Q: The target is a group-specific protein from Bacillales, possibly just one domain of it, with this sequence: MNGKLLEKDLKKYNQIKTDLLKMSKCIECCEQENERVMYQNVTMEYSKELKQLQKALEATYGVKLCSCYKVEG

The starting binder is a nanobody, numbered sequentially along its chain: QVQLVESGGRLVQTGGSLRLSCAASGDTSSIFLVGWFRQAPGKEREFVAAIMWSTGFTYYADSVAGRFTISRDNAKNTVALQMNSLKPEDTAIYYCAAPSVSGTSRGSVYWGQGTQVTVSS

Predicted structure:
């Protein structure tokens, strides 16, 4: 039970981290204000998903997830 | 290169529904997010909705939340925008956009040519 559910949740967690890094590159490269604002808003909300998933995983499985990733939009 | 083509725009009455589609082709492996924007005559282009390609996470502008639904079809490399409870204020050219980032390259944003949606009173 724990192994398969944890593996799926960890894959999602890592995928969100990867997506956030890609968004930060797009924010840095955007020349148009409305595009940059869109990426910043999406980044902020998506980061909340990551934080919620991290808290749920730590509570459910008793694990500590690395916070070696930090992205500010 | 990524190419995006919107379709499905047409004339509908207030209160009606319409489904737009955005088909992606080319180097689609670099797509990680698809967004819909719209531009009404005389106004700036504004954000409508976005979906994360990998996880299906969605985000909506306040003006369309609860009325529009963005979704993806991974098998067809398409993203859809289901628009319900349409209002004359939704009249605009709708564009899909996809940022793309590969490896060490800087990101780019690709835009479709747009599809016209007109909501009559």
């Amino acid at each position: 039970m724990n192994g398969k559910l944890l593996e799926k949740d960890l894959k999602k967690y890592n995928q969100i981290k990867t997506d956030l890094l890609k968004m930060s590159k797009c924010i840095e490269c955007c020349e148009q204000e409305n595009e940059r604002v869109m990426y910043q808003n999406v980044t902020m909300e998506y980061s909340k998903e990551l934080k919620q998933l991290q808290k749920a995983l730590e509570a459910t499985y008793g694990v500590k997830l690395c916070s070696c990733y930090k992205v500010e939009g | 290169q990524v190419q995006l083509v919107e379709s499905g725009g047409r004339l509908v009455q207030t209160g009606g529904s319409l489904r737009l589609s955005c088909a992606a082709s080319g180097d689609t492996s670099s797509i990680f997010l698809v967004g819909w924007f719209r531009q009404a005559p005389g106004k700036e282009r504004e954000f409508v909705a976005a979906i994360m390609w990998s996880t299906g996470f969605t985000y909506y502008a306040d003006s369309v939340a609860g009325r529009f639904t963005i979704s993806r079809d991974n098998a067809k490399n398409t993203v859809a925008l289901q628009m319900n409870s349409l209002k004359p204020e939704d009249t605009a050219i709708y564009y899909c956009a996809a940022p793309s980032v590969s490896g060490t390259s800087r990101g780019s944003v690709y835009w479709g040519q747009g599809t016209q949606v007109t909501v009559s009173s």

A: The structures here are models, so every effect on binding drawn from them is a prediction and not a measurement.

Q: The first mutant changes the binder's CDR3: Pro99 to Ile, Gly107 to Val and Val109 to Lys. How does it fare?

A: It ranks level with the parent, the best design so far, which stays. Val107 packs against the target's Lys25 and Cys26, and Lys109 forms a salt bridge with its Glu35. But Ile99 only grazes the target's Cys26 and Tyr39, where proline packed, and the binder's Val101 leaves Lys25. Gains and losses seem to cancel.

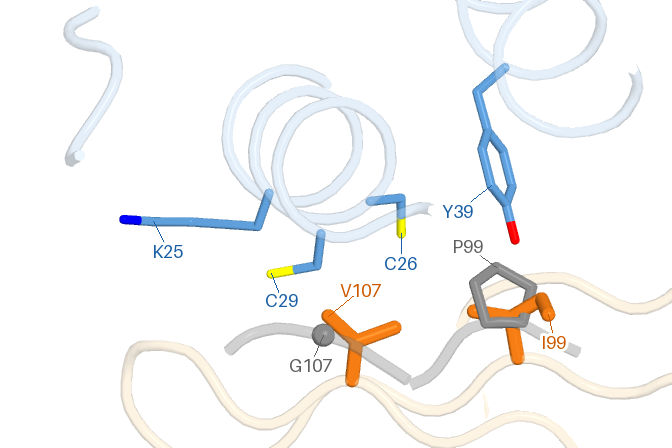
Pro99 to Ile and Gly107 to Val near the target's Lys25, Cys26, Cys29 and Tyr39, with old side chains gray, new ones orange and target residues blue. In every panel, a dashed line is a polar contact in that particular model; the text counts only contacts that most of the models share.

Q: What about Val101 to Asp and Ser105 to Gly, also in CDR3?

A: The pair is computed to be unfavorable. Valine packed against the target's Lys25, while aspartate finds no steady partner despite the opposite charge. Gly105 merely brushes the target's Cys29, and a new salt bridge from the binder's Arg106 to the target's Glu31 apparently fails to compensate.

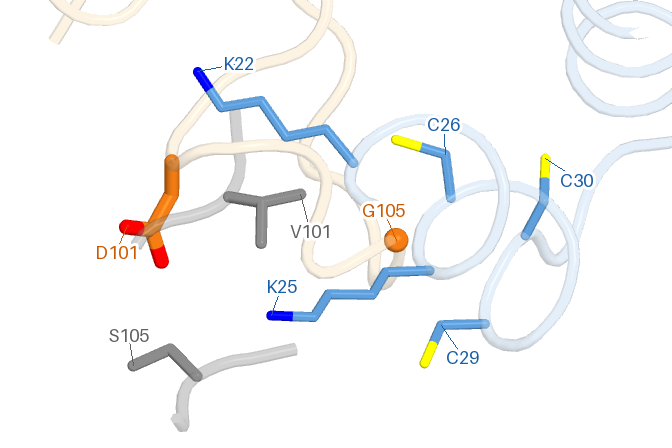
Val101 to Asp and Ser105 to Gly near the target's Lys22, Lys25, Cys26 and Cys29.

Q: And Leu33 to Ile in CDR1, Phe57 to Tyr in CDR2 and Pro99 to Phe?

A: This mutant ranks far lower and has no reliable docked structure. In the parent, Leu33 rests on the target's Met38 and Tyr39, Phe57 on its Glu45, Tyr46 and Glu49, and Pro99 on its Cys26 and Tyr39. Three packing sites change shape together, so none can be singled out.

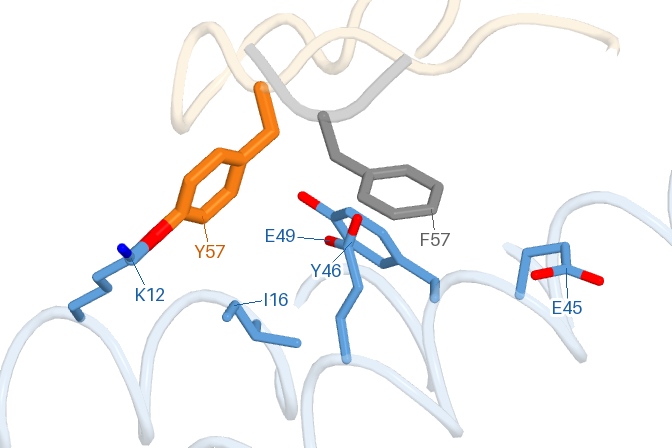
Phe57 to Tyr near the target's Glu45, Tyr46 and Glu49.

Q: What happens with Ser54 to Ala in CDR2 and Val101 to Tyr?

A: The calculation sees little difference, so the parent remains. Ala54 still packs on the target's Gln15 but lacks the hydroxyl that hydrogen-bonded to its Asp19. Tyr101 lies against the target's Lys22 instead of Lys25. The serine's hydrogen bond looks dispensable, at least in this combination.

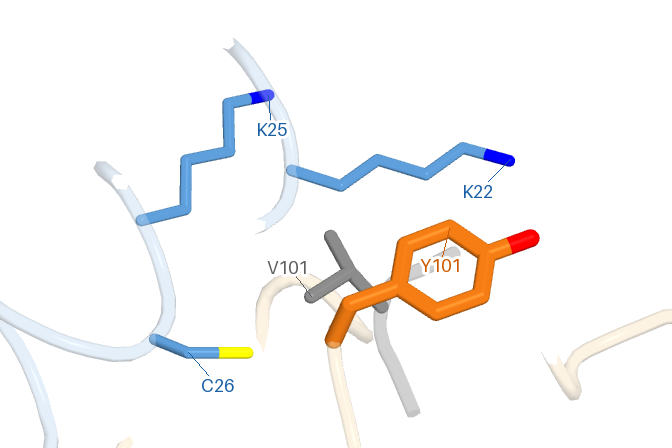
Val101 to Tyr near the target's Lys22, Lys25 and Cys26.

Q: How do Phe32 to Leu and Leu33 to Gly in CDR1 do with Thr55 to Ser in CDR2?

A: They are strongly disfavored, and the binder cannot be placed with confidence. Phe32 covered the target's Lys22, Met23 and Cys26, while Thr55 packed on its Gln15 and hydrogen-bonded to its Tyr46. All three replacements are smaller, and glycine has no side chain, so lost nonpolar packing is a plausible cause.

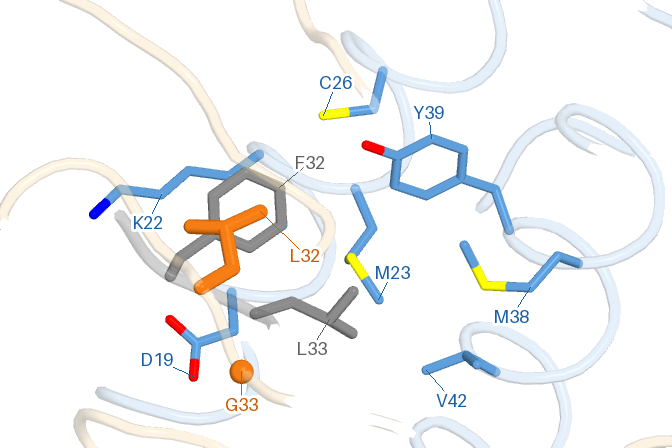
Phe32 to Leu and Leu33 to Gly near the target's Lys22, Met23, Cys26, Met38 and Tyr39.

Q: What of Leu33 to Gln, with Arg106 to Gln and Val109 to Ile in CDR3?

A: The ranking is essentially unchanged, and so is the parent. Polar Gln33 only skims the target's Met23, Tyr39 and Val42, and Gln106 loses arginine's faint touch on its Cys29. Meanwhile Ile109 packs on the target's Tyr39 and the binder's framework Phe47 on its Val42, perhaps making up the loss.

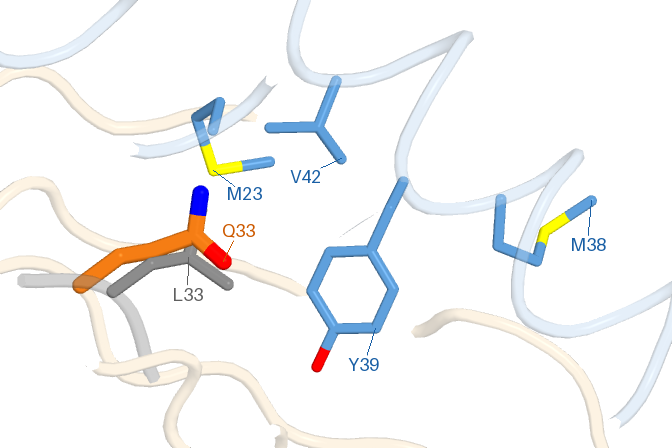
Leu33 to Gln near the target's Met23, Met38, Tyr39 and Val42.

Q: Suppose Phe32 goes to Arg and Val109 to Met?

A: That is expected to hurt greatly, and no dependable complex emerges. Val109 had little contact to lose, whereas arginine brings positive charge to where the ring lay on the target's Met23, Cys26 and positively charged Lys22. Position 32 is the likelier culprit, though it is not tested alone.

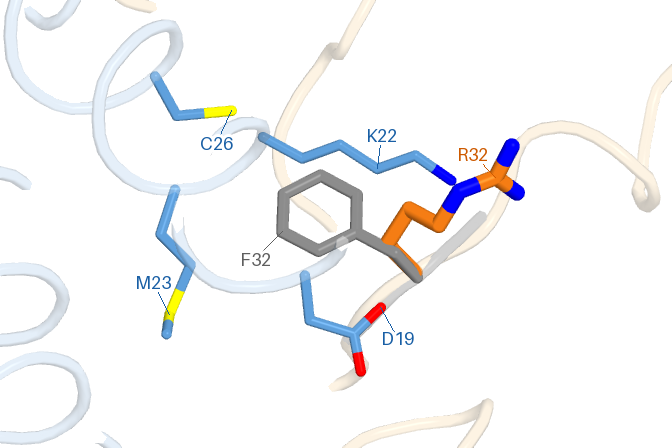
Phe32 to Arg, laid onto the parent's pose, near the target's Asp19, Lys22, Met23 and Cys26.

Q: And Phe32 to Tyr, Thr55 to Ser and, in CDR3, Gly103 to Pro?

A: The mutant is far inferior by the score, with its placement uncertain. Tyrosine adds a hydroxyl to the ring on the target's Met23, and serine drops a methyl near its Gln15. Gly103 had no steady contact, but proline restricts the backbone and could reshape the loop. Any of these might be responsible.

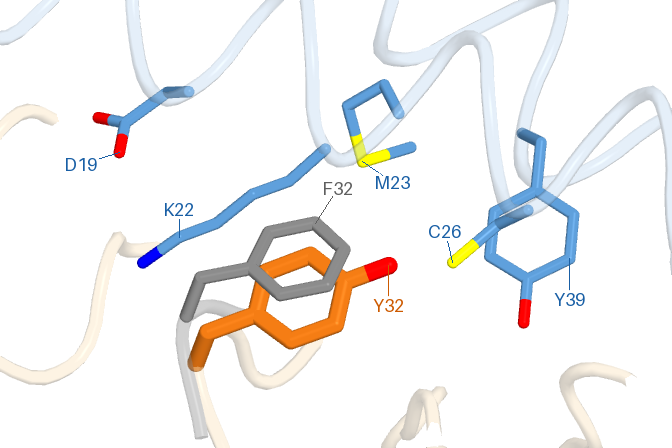
Phe32 to Tyr near the target's Lys22, Met23 and Cys26.

Q: How about Leu33 to Trp and Gly103 to Trp?

A: The calculation heavily disfavors them and settles on no trustworthy arrangement. Tryptophan may be too bulky for leucine's place against the target's Met38 and Tyr39, or CDR3 may need glycine's flexibility.

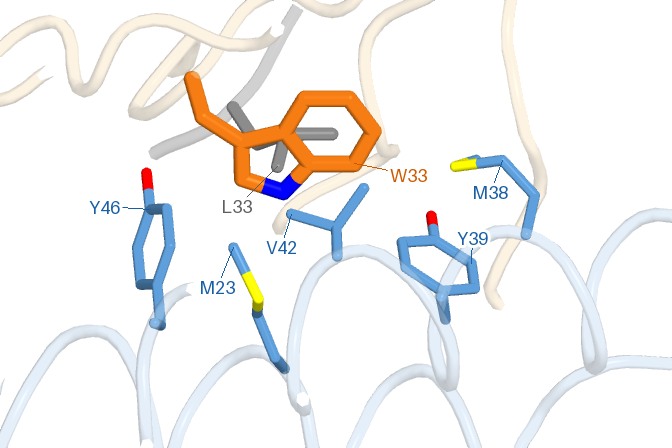
Leu33 to Trp near the target's Met23, Met38, Tyr39 and Val42.

Q: In CDR2, what comes of Ser54 to Glu, Phe57 to Glu and Tyr59 to Ser?

A: This mutant ranks lower, and its docking is uncertain. Tyr59 lay along the target's Asn41, Val42 and Glu45, beside Phe57, and both rings are now gone. The glutamates also replace residues that touched the target's acidic Asp19, Glu45 and Glu49, so repulsion may add to the lost packing.

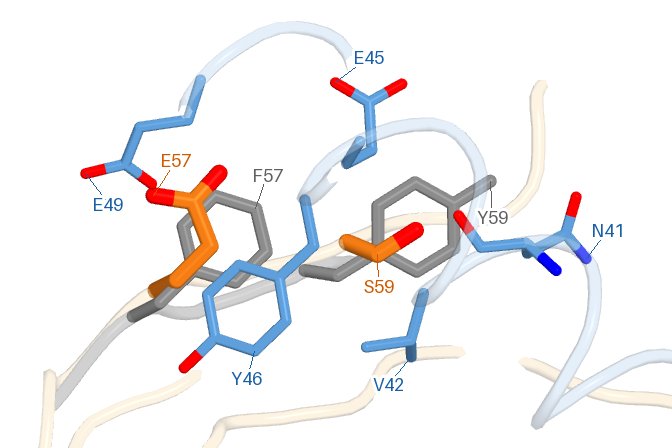
Phe57 to Glu and Tyr59 to Ser near the target's Asn41, Val42, Glu45, Tyr46 and Glu49.

Q: What about Phe57 to Asn and Tyr59 to Arg?

A: They are computed to be very unfavorable, leaving no credible bound model. Arginine could in principle pair with the target's Glu45, but that does not rescue the design. This helical stretch around the target's Val42 and Tyr46 seems to prefer broad rings to polar replacements.

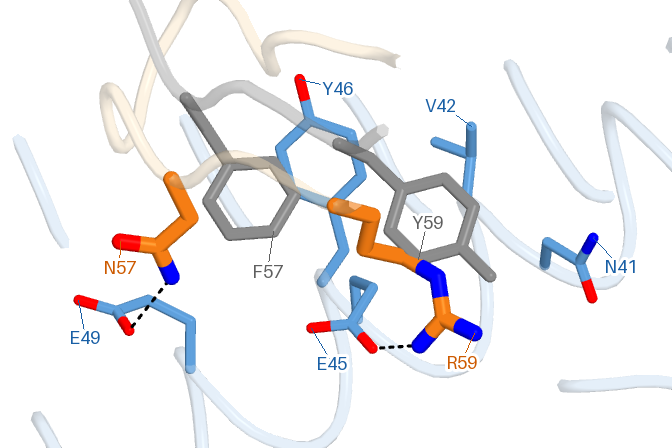
Tyr59 to Arg and Phe57 to Asn near the target's Val42, Glu45, Tyr46 and Glu49.

Q: What do Pro99 to Arg and Ser105 to Gly do?

A: This mutant is superior by the score and becomes the parent. Arg99 keeps the packing on the target's Cys26 and Tyr39, presumably through its long nonpolar stem, and Gly105 just grazes its Lys25. Elsewhere, the binder's framework Glu44 hydrogen-bonds to the target's Asn34, framework Arg45 forms a salt bridge with Glu31, and Val109 packs on Cys29. Gly105 also appeared in a lower-ranking mutant, which points toward arginine without isolating it.

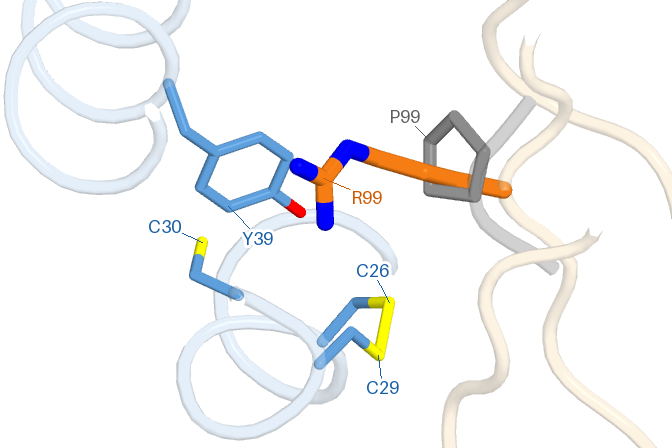
Pro99 to Arg near the target's Cys26, Cys29, Cys30 and Tyr39.

Q: From there, what about Arg99 to Gly, Gly103 to Pro and Gly105 back to Ser?

A: The mutant ranks much lower, without a convincing fit to the target. Gly99 has no side chain to lay on the target's Cys26 and Tyr39, while the other mutations remove flexible glycines that made little or no contact. Lost packing and an altered loop are both possible causes.

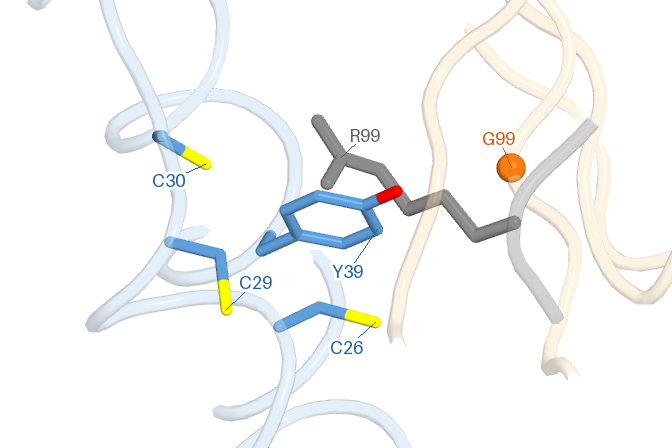
Arg99 to Gly near the target's Cys26, Cys29, Cys30 and Tyr39.

Q: And Phe32 to Leu, with Ser108 to Leu and Val109 to His in CDR3?

A: They are computed to be roughly neutral and are not kept. Leu32 holds the target's Lys22 and Met23, trading Cys26 for Asp19. Leu108 has no steady contact, and His109 gives up valine's packing on the target's Cys29. The binder's Arg99 gains a hydrogen bond to the Cys26 backbone, while the new framework links to the target's Asn34 and Glu31 disappear. Leucine can evidently serve at 32 in this setting.

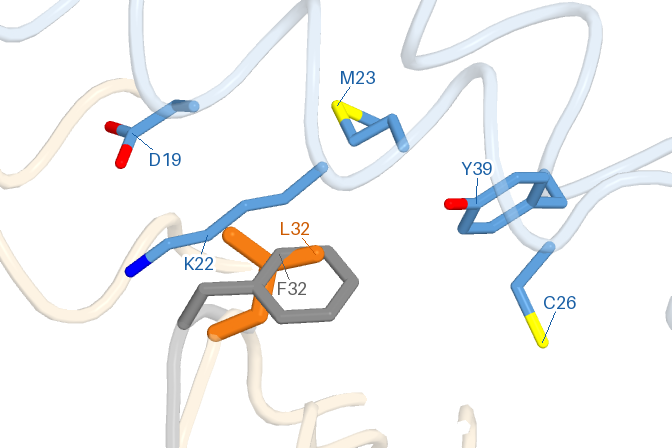
Phe32 to Leu near the target's Asp19, Lys22, Met23 and Cys26.

Q: How do Ser54 to Asn and Tyr59 to His compare?

A: They are expected to hurt. Asn54 stays on the target's Gln15 without bonding to its Asp19, and the smaller His59 keeps the target's Val42 but loses Glu45. The binder's Arg45 also loses its salt bridges to the target's Glu31 and Glu35. Since Ala54 went without the Asp19 bond at no evident cost, the other losses may matter more.

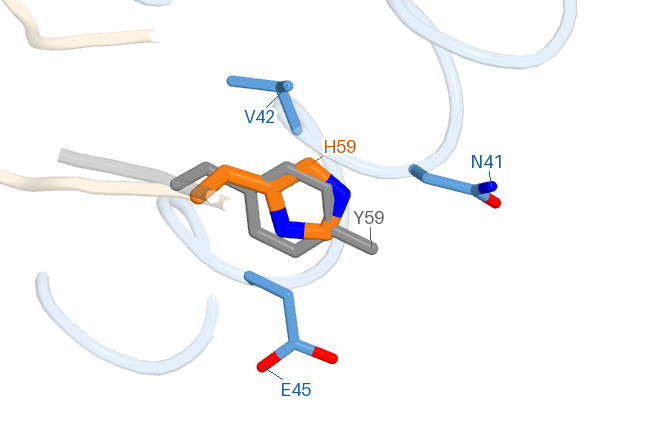
Tyr59 to His near the target's Asn41, Val42 and Glu45.

Q: What about Ser29 to Phe in CDR1, Leu33 to Phe and Val101 to Asp?

A: The calculation favors this mutant, and all three mutations enter the parent. Leu33 was by now packing only on the target's Tyr39, whereas Phe33 spans its Met23, Met38 and Tyr39. The binder's Arg99 gains a hydrogen bond to that tyrosine. Position 29 has no steady contact before or after, and Asp101 keeps the target's Lys22 but loses Lys25. The binder's links to the target's Asp19 through Ser54, Glu31 through Arg45 and Asn34 through Glu44 all lapse. Fuller hydrophobic packing at 33 is the likeliest gain, though no mutant isolates it.

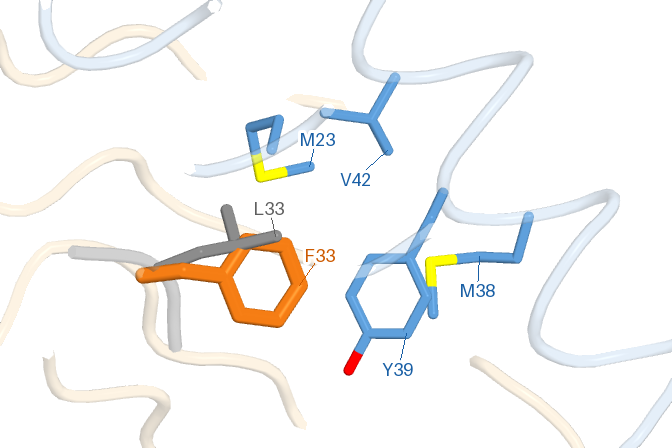
Leu33 to Phe near the target's Met23, Met38, Tyr39 and Val42.

Q: What follows from Phe32 to Leu, Arg99 to Leu and Arg106 to Gly?

A: The result is far inferior by the score, with no well-defined complex. Leu99 cannot make arginine's hydrogen bond to the target's Tyr39, and Gly106 removes a side chain that now packs on its Cys29. Phe32 and Arg99 both touched the target's Cys26, so changing them together may leave that patch poorly covered.

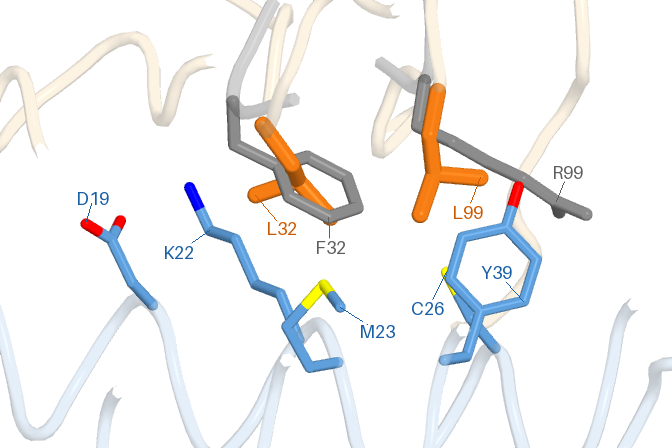
Arg99 to Leu and Phe32 to Leu, laid onto the parent's pose, near the target's Lys22, Met23, Cys26 and Tyr39.

Q: And Phe32 to Leu with Ser54 to Ile?

A: The pair ranks far lower. Leu32 again trades the target's Cys26 for Asp19, Ile54 still packs on its Gln15, and the binder's Arg45 loses its salt bridge to the target's Glu35. These modest shifts do not readily explain so large a drop.

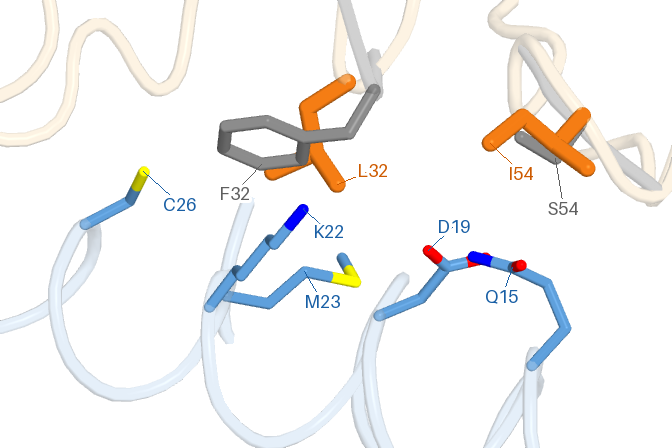
Phe32 to Leu and Ser54 to Ile near the target's Gln15, Asp19, Lys22, Met23 and Cys26.

Q: Which design is best overall?

A: It carries Ser29 to Phe, Leu33 to Phe, Pro99 to Arg, Val101 to Asp and Ser105 to Gly. It ranks far above the start, and its predicted interface is moderately confident: QVQLVESGGRLVQTGGSLRLSCAASGDTFSIFFVGWFRQAPGKEREFVAAIMWSTGFTYYADSVAGRFTISRDNAKNTVALQMNSLKPEDTAIYYCAARSDSGTGRGSVYWGQGTQVTVSS

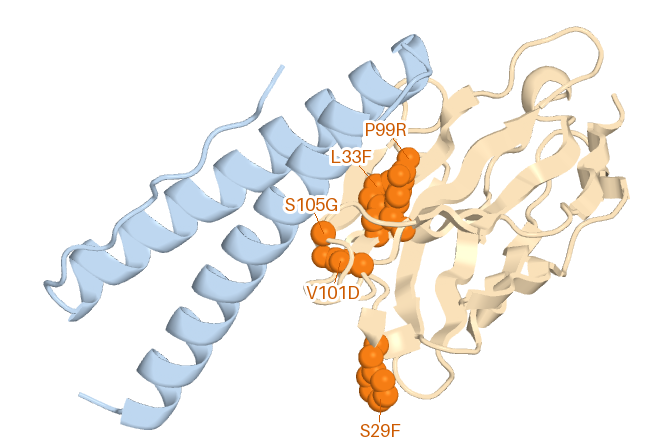
The whole final complex, with the target pale blue, the binder pale orange and side chains that differ from the start as orange spheres.

Q: What does this target want from a binder?

A: The predictions favor aromatic and nonpolar cover across its helices. The binder's Phe32 lies on the target's Lys22, Met23 and Cys26, and Phe33 on its Met23, Met38 and Tyr39, with framework Phe37 and Phe47 also on Met38. In CDR2, Met52, Phe57 and Tyr59 cover the target's Asp19, Met23 and the stretch from Asn41 to Glu49. Position 54 seems to suit a small residue, serine or alanine.

Favored polar contacts include the binder's Thr55 to the target's Tyr46, Arg45 to its Glu35, and Arg99, long enough to pack as well as hydrogen-bond, to its Tyr39. Extra salt bridges alone do not ensure a higher rank.

The predictions argue against replacing the rings at 57 and 59 with smaller or charged residues, putting charge at 32, using glycine or tryptophan at 33, stripping the side chain from 99, or replacing Gly103. These cautions come from combined mutations, so the blame at any one position remains an inference.